Side-chain edits in a minibinder against an oxidoreductase-like protein

The target is an oxidoreductase-like domain-containing protein from Gammaproteobacteria, possibly a single domain of it. Its binding site is mostly helical and mixes nonpolar side chains with polar and charged ones.

Target sequence: MKPVRKSTTAAMSELIEQTRLVIPFDAPVASLCNGPCTGCSKKLLDFLDMELEDWESRLQQGEEPKLGDIQKLAKRCKKIYRVLEGNGLISDHLRSQTASGS

Starting binder, 81 residues: MSEEEVRRRFIELARRYLGMSPEEASRRFERIIEAGRREGGRAFNIWDFIEALAEEFGDRMPAEELVSLARLMAEVVRSSQ

Structure prediction before any mutation:
Amino acid sequence: MKPVRKSTTAAMSELIEQTRLVIPFDAPVASLCNGPCTGCSKKLLDFLDMELEDWESRLQQGEEPKLGDIQKLAKRCKKIYRVLEGNGLISDHLRSQTASGS
Amino acid sequence: MSEEEVRRRFIELARRYLGMSPEEASRRFERIIEAGRREGGRAFNIWDFIEALAEEFGDRMPAEELVSLARLMAEVVRSSQ
């Protein structure tokens, strides 16, 4: 039975998939524990992972997210990404993709 | 999908949901894409385009179209080199 095409459901699913590709949830604990900032990075990753799992479960149950939920999640992902980048957890990977010959 | 096709889609959606002129929409598209190219080495991806498009369109664009456009714009930046 497929009576409803939910614009926000499709949007949230796509956001979650893209986030899991970019955020290093599988980063070794050693790299997360490399300095005084490791506690914050792990905590942020744990919170984000829990939020993504919660949304996946709710979407699987047929709940429809609101546009505000999508915007809030995207903003949080970006903030967490920038913290990880500032702690040196992602920068080399991303630099190699932009450097493109330099 | 080519950058030209994605730009045309952005212009149409900006006209439809914001009443924006094609010239202004094209300029905003270029600004957003250029920002994405500069930020590319900082893991530019769908989140940045979602934020940028939400700032431009707000609630006026359906969420699926907004995220779909963000995905296309991210793909343009990723493959435009």

All structures and outcomes here are computed predictions, not laboratory measurements. Each trial edits the baseline, meaning the best binder so far, and is compared with it. Edits carry forward only when they make a new baseline.

Binder loop residue A43 rests against target Y81. How does A43V affect binding strength? Predicted strength is about the same. Valine contacts target L94 instead, perhaps trading one nonpolar contact for another.

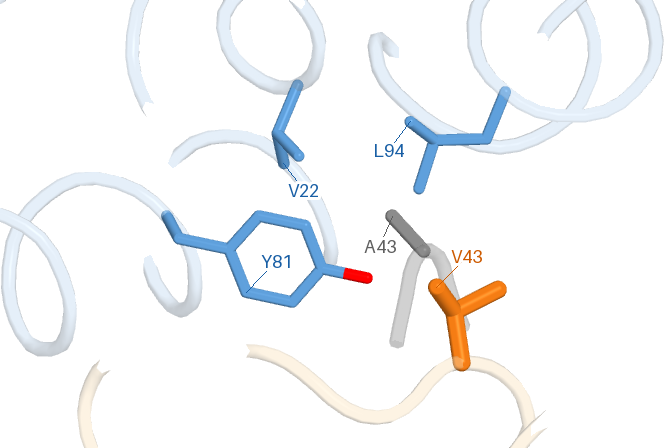
A43V near target V22, Y81 and L94, with the old side chain gray, the new one orange and target residues blue. Dashes in these pictures mark polar contacts in a single prediction; the discussion ignores those that don't recur across predictions.

Binder D48, in helix 3, forms a salt bridge with target K78, while binder E64, in helix 4, meets target S7 and A10. Does binding drop with D48S and E64T together? No, it is predicted to hold steady. Serine only grazes target K78, and threonine still touches target S7. A new bridge from binder E39 to target K78 may compensate.

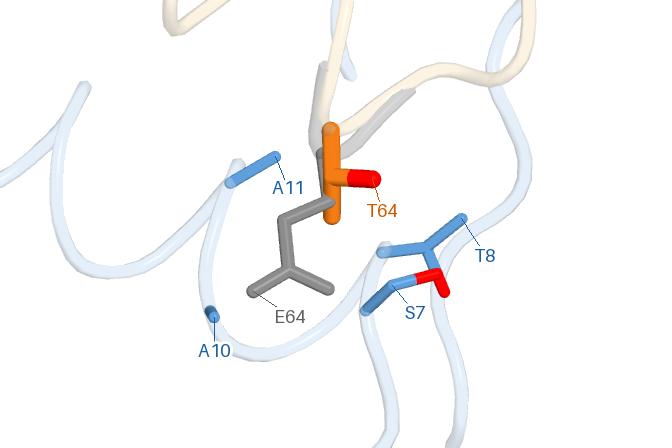
E64T with target S7, T8, A10 and A11.

Binder E64 touches target A10 and has a backbone hydrogen bond to target S7. Is E64D enhancing, neutral or detrimental for affinity? Enhancing, by prediction, and it becomes the baseline. Aspartate keeps both neighbors, and the hydrogen bond now joins the two backbones. The shorter side chain may let the chains settle together.

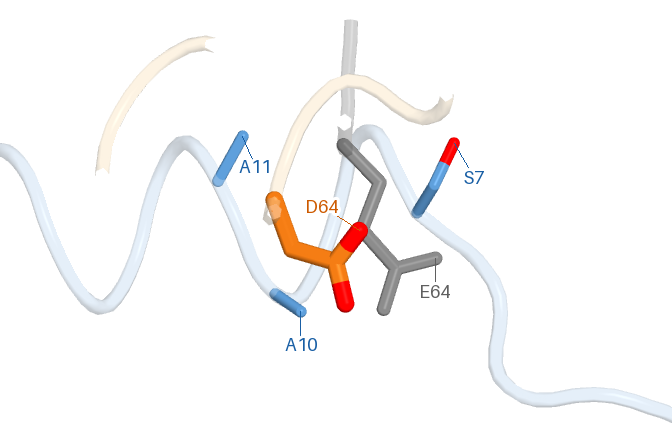
E64D with target S7, A10 and A11.

Binder V67, in helix 4, lies against target A11 and E14. What does V67M do to binding strength? Predicted strength falls sharply. No reliable bound arrangement emerges, possibly because methionine is too long for the space.

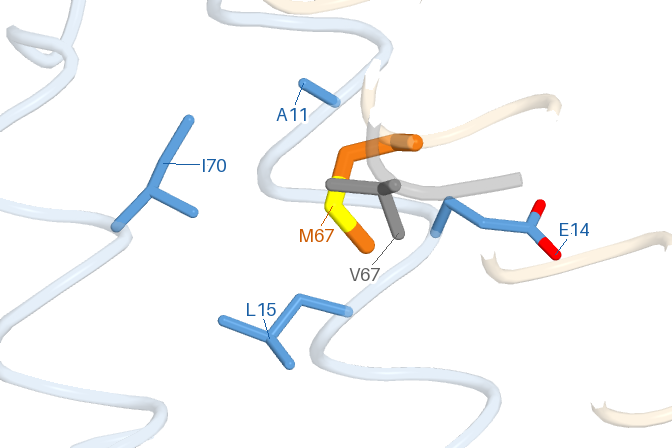
V67M with target A11, E14, L15 and I70.

Binder loop residue N45 only brushes target Y81. Does N45I weaken binding? No, modelled binding stays level. Isoleucine makes fuller contact with that ring, apparently without net benefit.

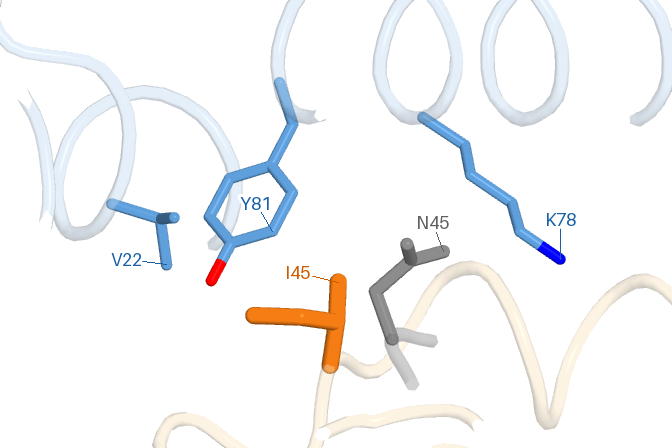
N45I with target V22, K78 and Y81.

Binder S68, in helix 4, just reaches target E14. Does S68V help affinity, harm it or neither? The predicted effect is neutral. Valine has no lasting target contact, suggesting a peripheral position, and binder D48 stops resting on target K78 at no evident cost.

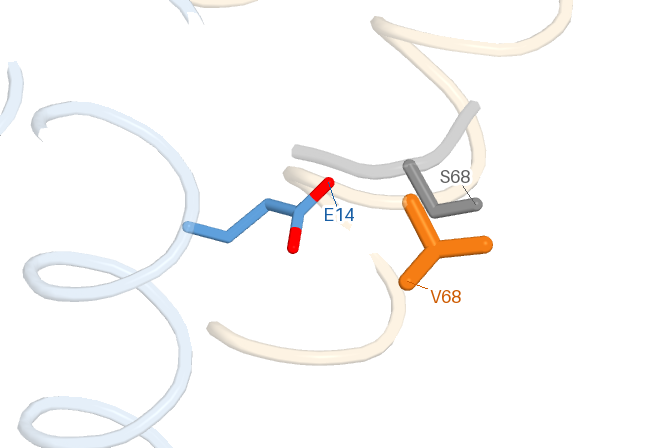
S68V with target E14.

Binder A43 sets its methyl group against target Y81. What is the impact of A43G? Computed binding strength decreases greatly, and the binder's placement becomes uncertain. Since valine is tolerated, this loop may need a side chain, either for contact or to limit its flexibility.

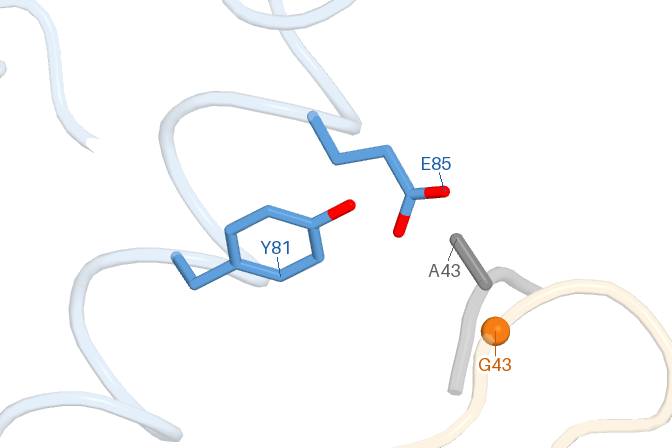
A43G overlaid on the baseline pose, with target Y81 and E85.

In helix 3, binder I50 contacts target A74, and binder E51 grazes target K75 in this baseline. Does binding drop with I50V and E51K? Yes, predicted binding drops steeply, leaving no dependable complex. Valine may leave a gap, and lysine may be repelled by target K75 and K78, but the two effects cannot be separated.

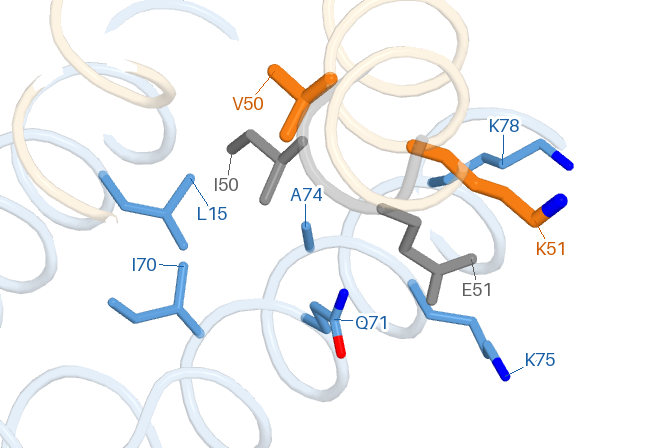
I50V and E51K with target residues including A74, K75 and K78.

Binder loop residue G58 scarcely meets target L67. Is G58T enhancing, neutral or detrimental? Neutral, in the prediction. Threonine makes equally faint contact, so its added atoms probably contribute little.

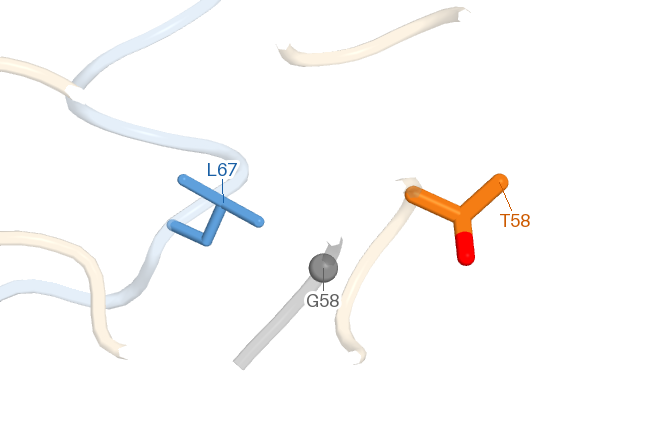
G58T with target L67.

Binder W47, in helix 3, hydrogen-bonds to target T19 and nestles among target V22, I23, A74, C77, K78 and Y81. How does W47F change binding strength? Predicted strength increases, giving a new baseline. Phenylalanine loses the hydrogen bond and the contact with target I23, but keeps the other neighbors and reaches target L15. Binder N45 now leans on target Y81, and binder D48 forms a salt bridge with target R82. The smaller ring may seat the whole helix better.

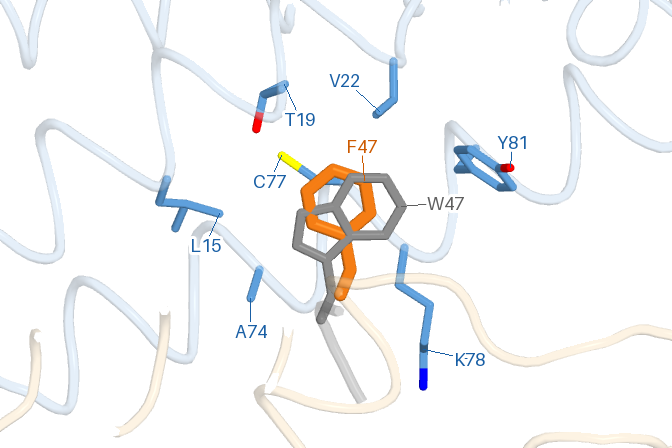
W47F with target L15, T19, V22, A74, C77, K78 and Y81.

Binder A54, in helix 3, touches target Q71. Does A54Y lower binding? Yes, it is expected to fall a long way. The binder finds no convincing placement, perhaps because the large, rigid ring crowds the target helix.

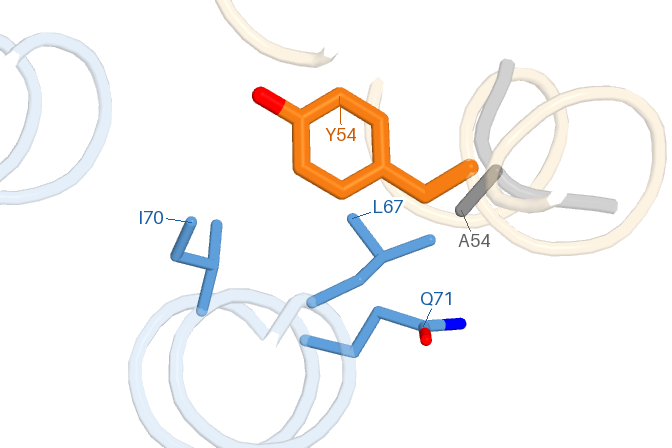
A54Y overlaid on the baseline pose, with target L67, I70 and Q71.

Binder V67 sits against target A11 and E14. Is V67S favorable, neutral or harmful for affinity? Very harmful, by prediction, with no trustworthy bound structure. Small, polar serine probably cannot replace valine's nonpolar packing.

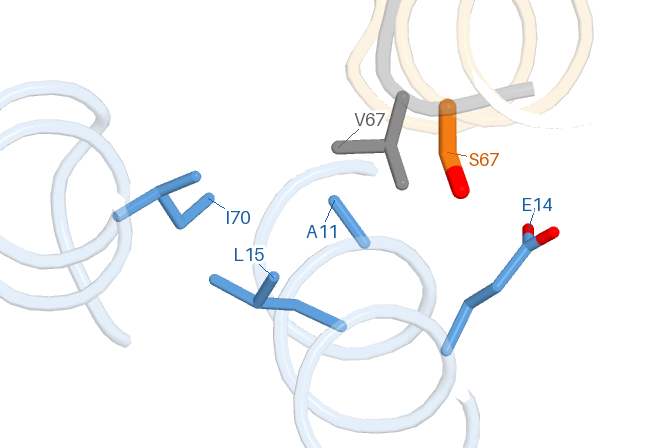
V67S overlaid on the baseline pose, with target A11, E14, L15 and I70.

In helix 4, binder A63 touches target T8, binder D64 touches target A10 and A11, and both hydrogen-bond to target S7. What do A63P and D64E do to binding strength? Modelled strength decreases. Proline, which lacks a backbone NH, adds contact with target L67 but loses its hydrogen bond. Glutamate still bonds to target S7, though no longer backbone to backbone, and loses target A11. Either edit could be responsible.

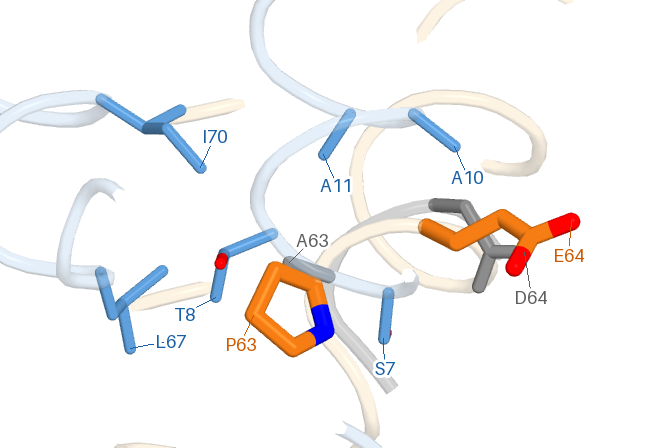
A63P and D64E with target S7, T8, A10, A11, L67 and I70.

Binder E51 forms a salt bridge with target K78 in this baseline. Does binding drop with E51W? Yes, predicted binding drops heavily, and the complex is poorly defined. Both variants that remove this glutamate fare badly, suggesting that its charge matters, although tryptophan's bulk may also interfere.

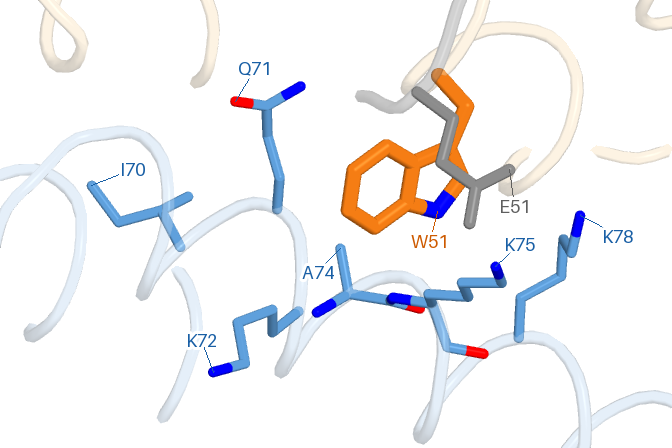
E51W overlaid on the baseline pose, with target residues including K75 and K78.

Binder V67 contacts target A11 and E14. Is V67W enhancing, neutral or detrimental? Strongly detrimental to computed affinity, with no settled binding position. Taken with methionine and serine, tryptophan points to a snug space suited to a compact nonpolar side chain.

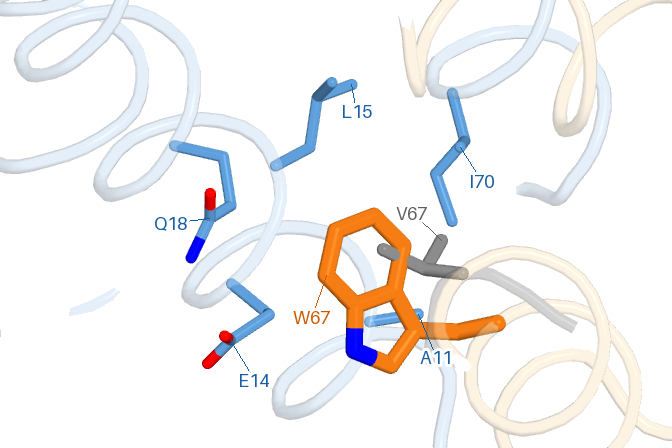
V67W with target A11, E14, L15, Q18 and I70.

Binder A54 meets target Q71, while binder loop residue D59 skims target L67. How do A54I and D59W affect binding strength? Predicted strength increases, and both edits enter the baseline. Isoleucine keeps the contact with target Q71, and tryptophan lies across target L67 and I70. Burying more nonpolar surface may explain the gain, but neither edit is tested alone.

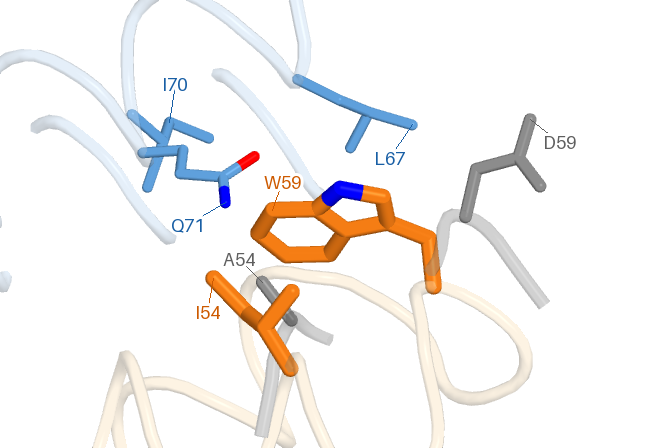
A54I and D59W with target L67, I70 and Q71.

Binder loop residue R42 forms a salt bridge with target E85 while touching the like-charged target R82. Binder R71, in helix 4, bridges to target E14 and touches target Q18. Do R42K and R71A weaken binding? No, modelled binding holds steady. Lysine hardly reaches either former neighbor, alanine retains only target Q18, and binder E51 loses contact with target K75. The two lost bridges may be worth little, as is common for charges exposed to water.

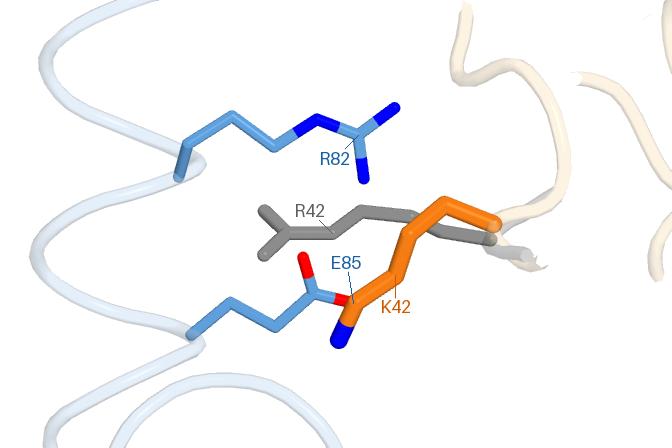
R42K with target R82 and E85.

Binder R42 lies by target R82 and E85. Does the charge reversal R42E help affinity, harm it or neither? Neither, by prediction. Glutamate makes a backbone hydrogen bond to target Y81 and a hydrogen bond to target S91, and both it and binder R78 touch target L94. These gains may offset the lost bridge and the nearby negative charge of target E85.

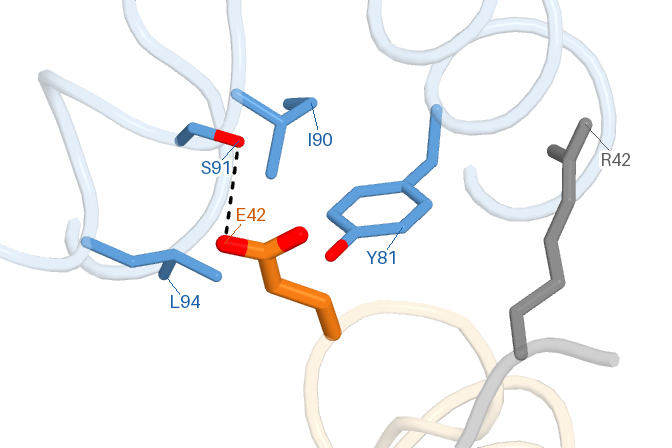
R42E with target Y81, I90, S91 and L94, the old binder overlaid on the new pose.

Binder W59 covers target L67 and I70, and binder D64 meets target S7, A10 and A11. What is the impact of W59D with D64E? Predicted binding strength is essentially unaffected. Aspartate only brushes target L67, but binder I54 now contacts it. Glutamate loses target A11 yet keeps the backbone-to-backbone bond with target S7. That preserved bond, with isoleucine standing in for tryptophan, may explain the tolerance.

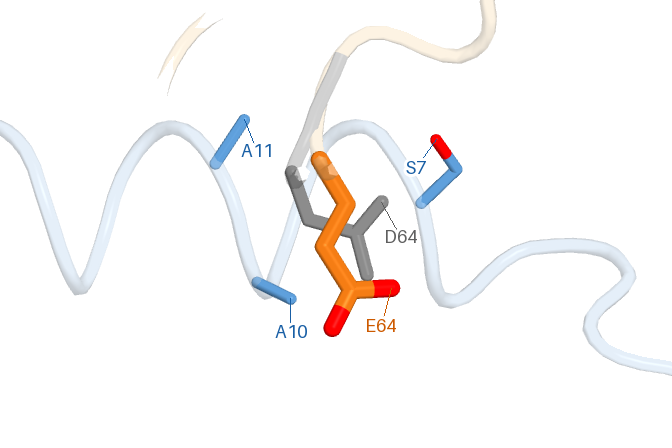
D64E with target S7, A10 and A11.

The best design carries W47F, A54I, D59W and E64D. It ranks far above the start, and its interface is predicted with confidence.

Final binder: MSEEEVRRRFIELARRYLGMSPEEASRRFERIIEAGRREGGRAFNIFDFIEALIEEFGWRMPADELVSLARLMAEVVRSSQ

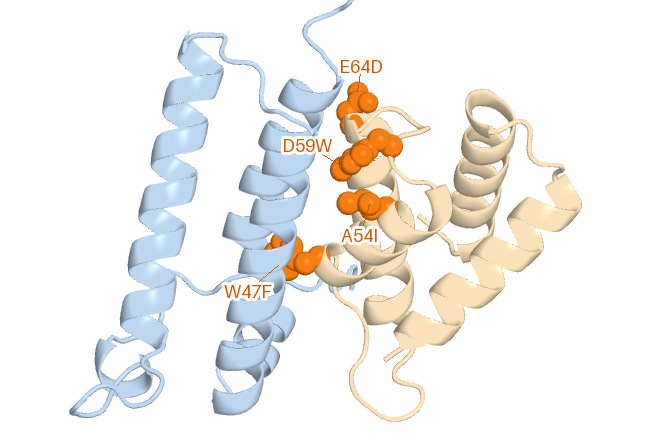
The final complex, with the target pale blue, the binder pale orange and side chains that differ from the start as orange spheres.

Against this target, the predictions favor a closely fitted nonpolar core on binder helices 3 and 4. Binder position 47 prefers phenylalanine to tryptophan among target L15, T19, V22, C77, K78 and Y81. Binder position 67 favors valine against target A11 and E14. Binder I54 and W59 help as a pair near target L67, I70 and Q71, although the tryptophan appears replaceable.

Around that core, the predictions favor keeping binder I50 against target A74, a negative charge at binder position 51 near target K78, and backbone hydrogen bonds from binder A63 and D64 to target S7. Binder positions 42, 45, 48, 58, 68 and 71 tolerate the substitutions tried. The binder changes to avoid, by prediction, are glycine at 43, tyrosine at 54, tryptophan at 51, the pairs I50V with E51K and A63P with D64E, and a longer, bulkier or small polar side chain at 67.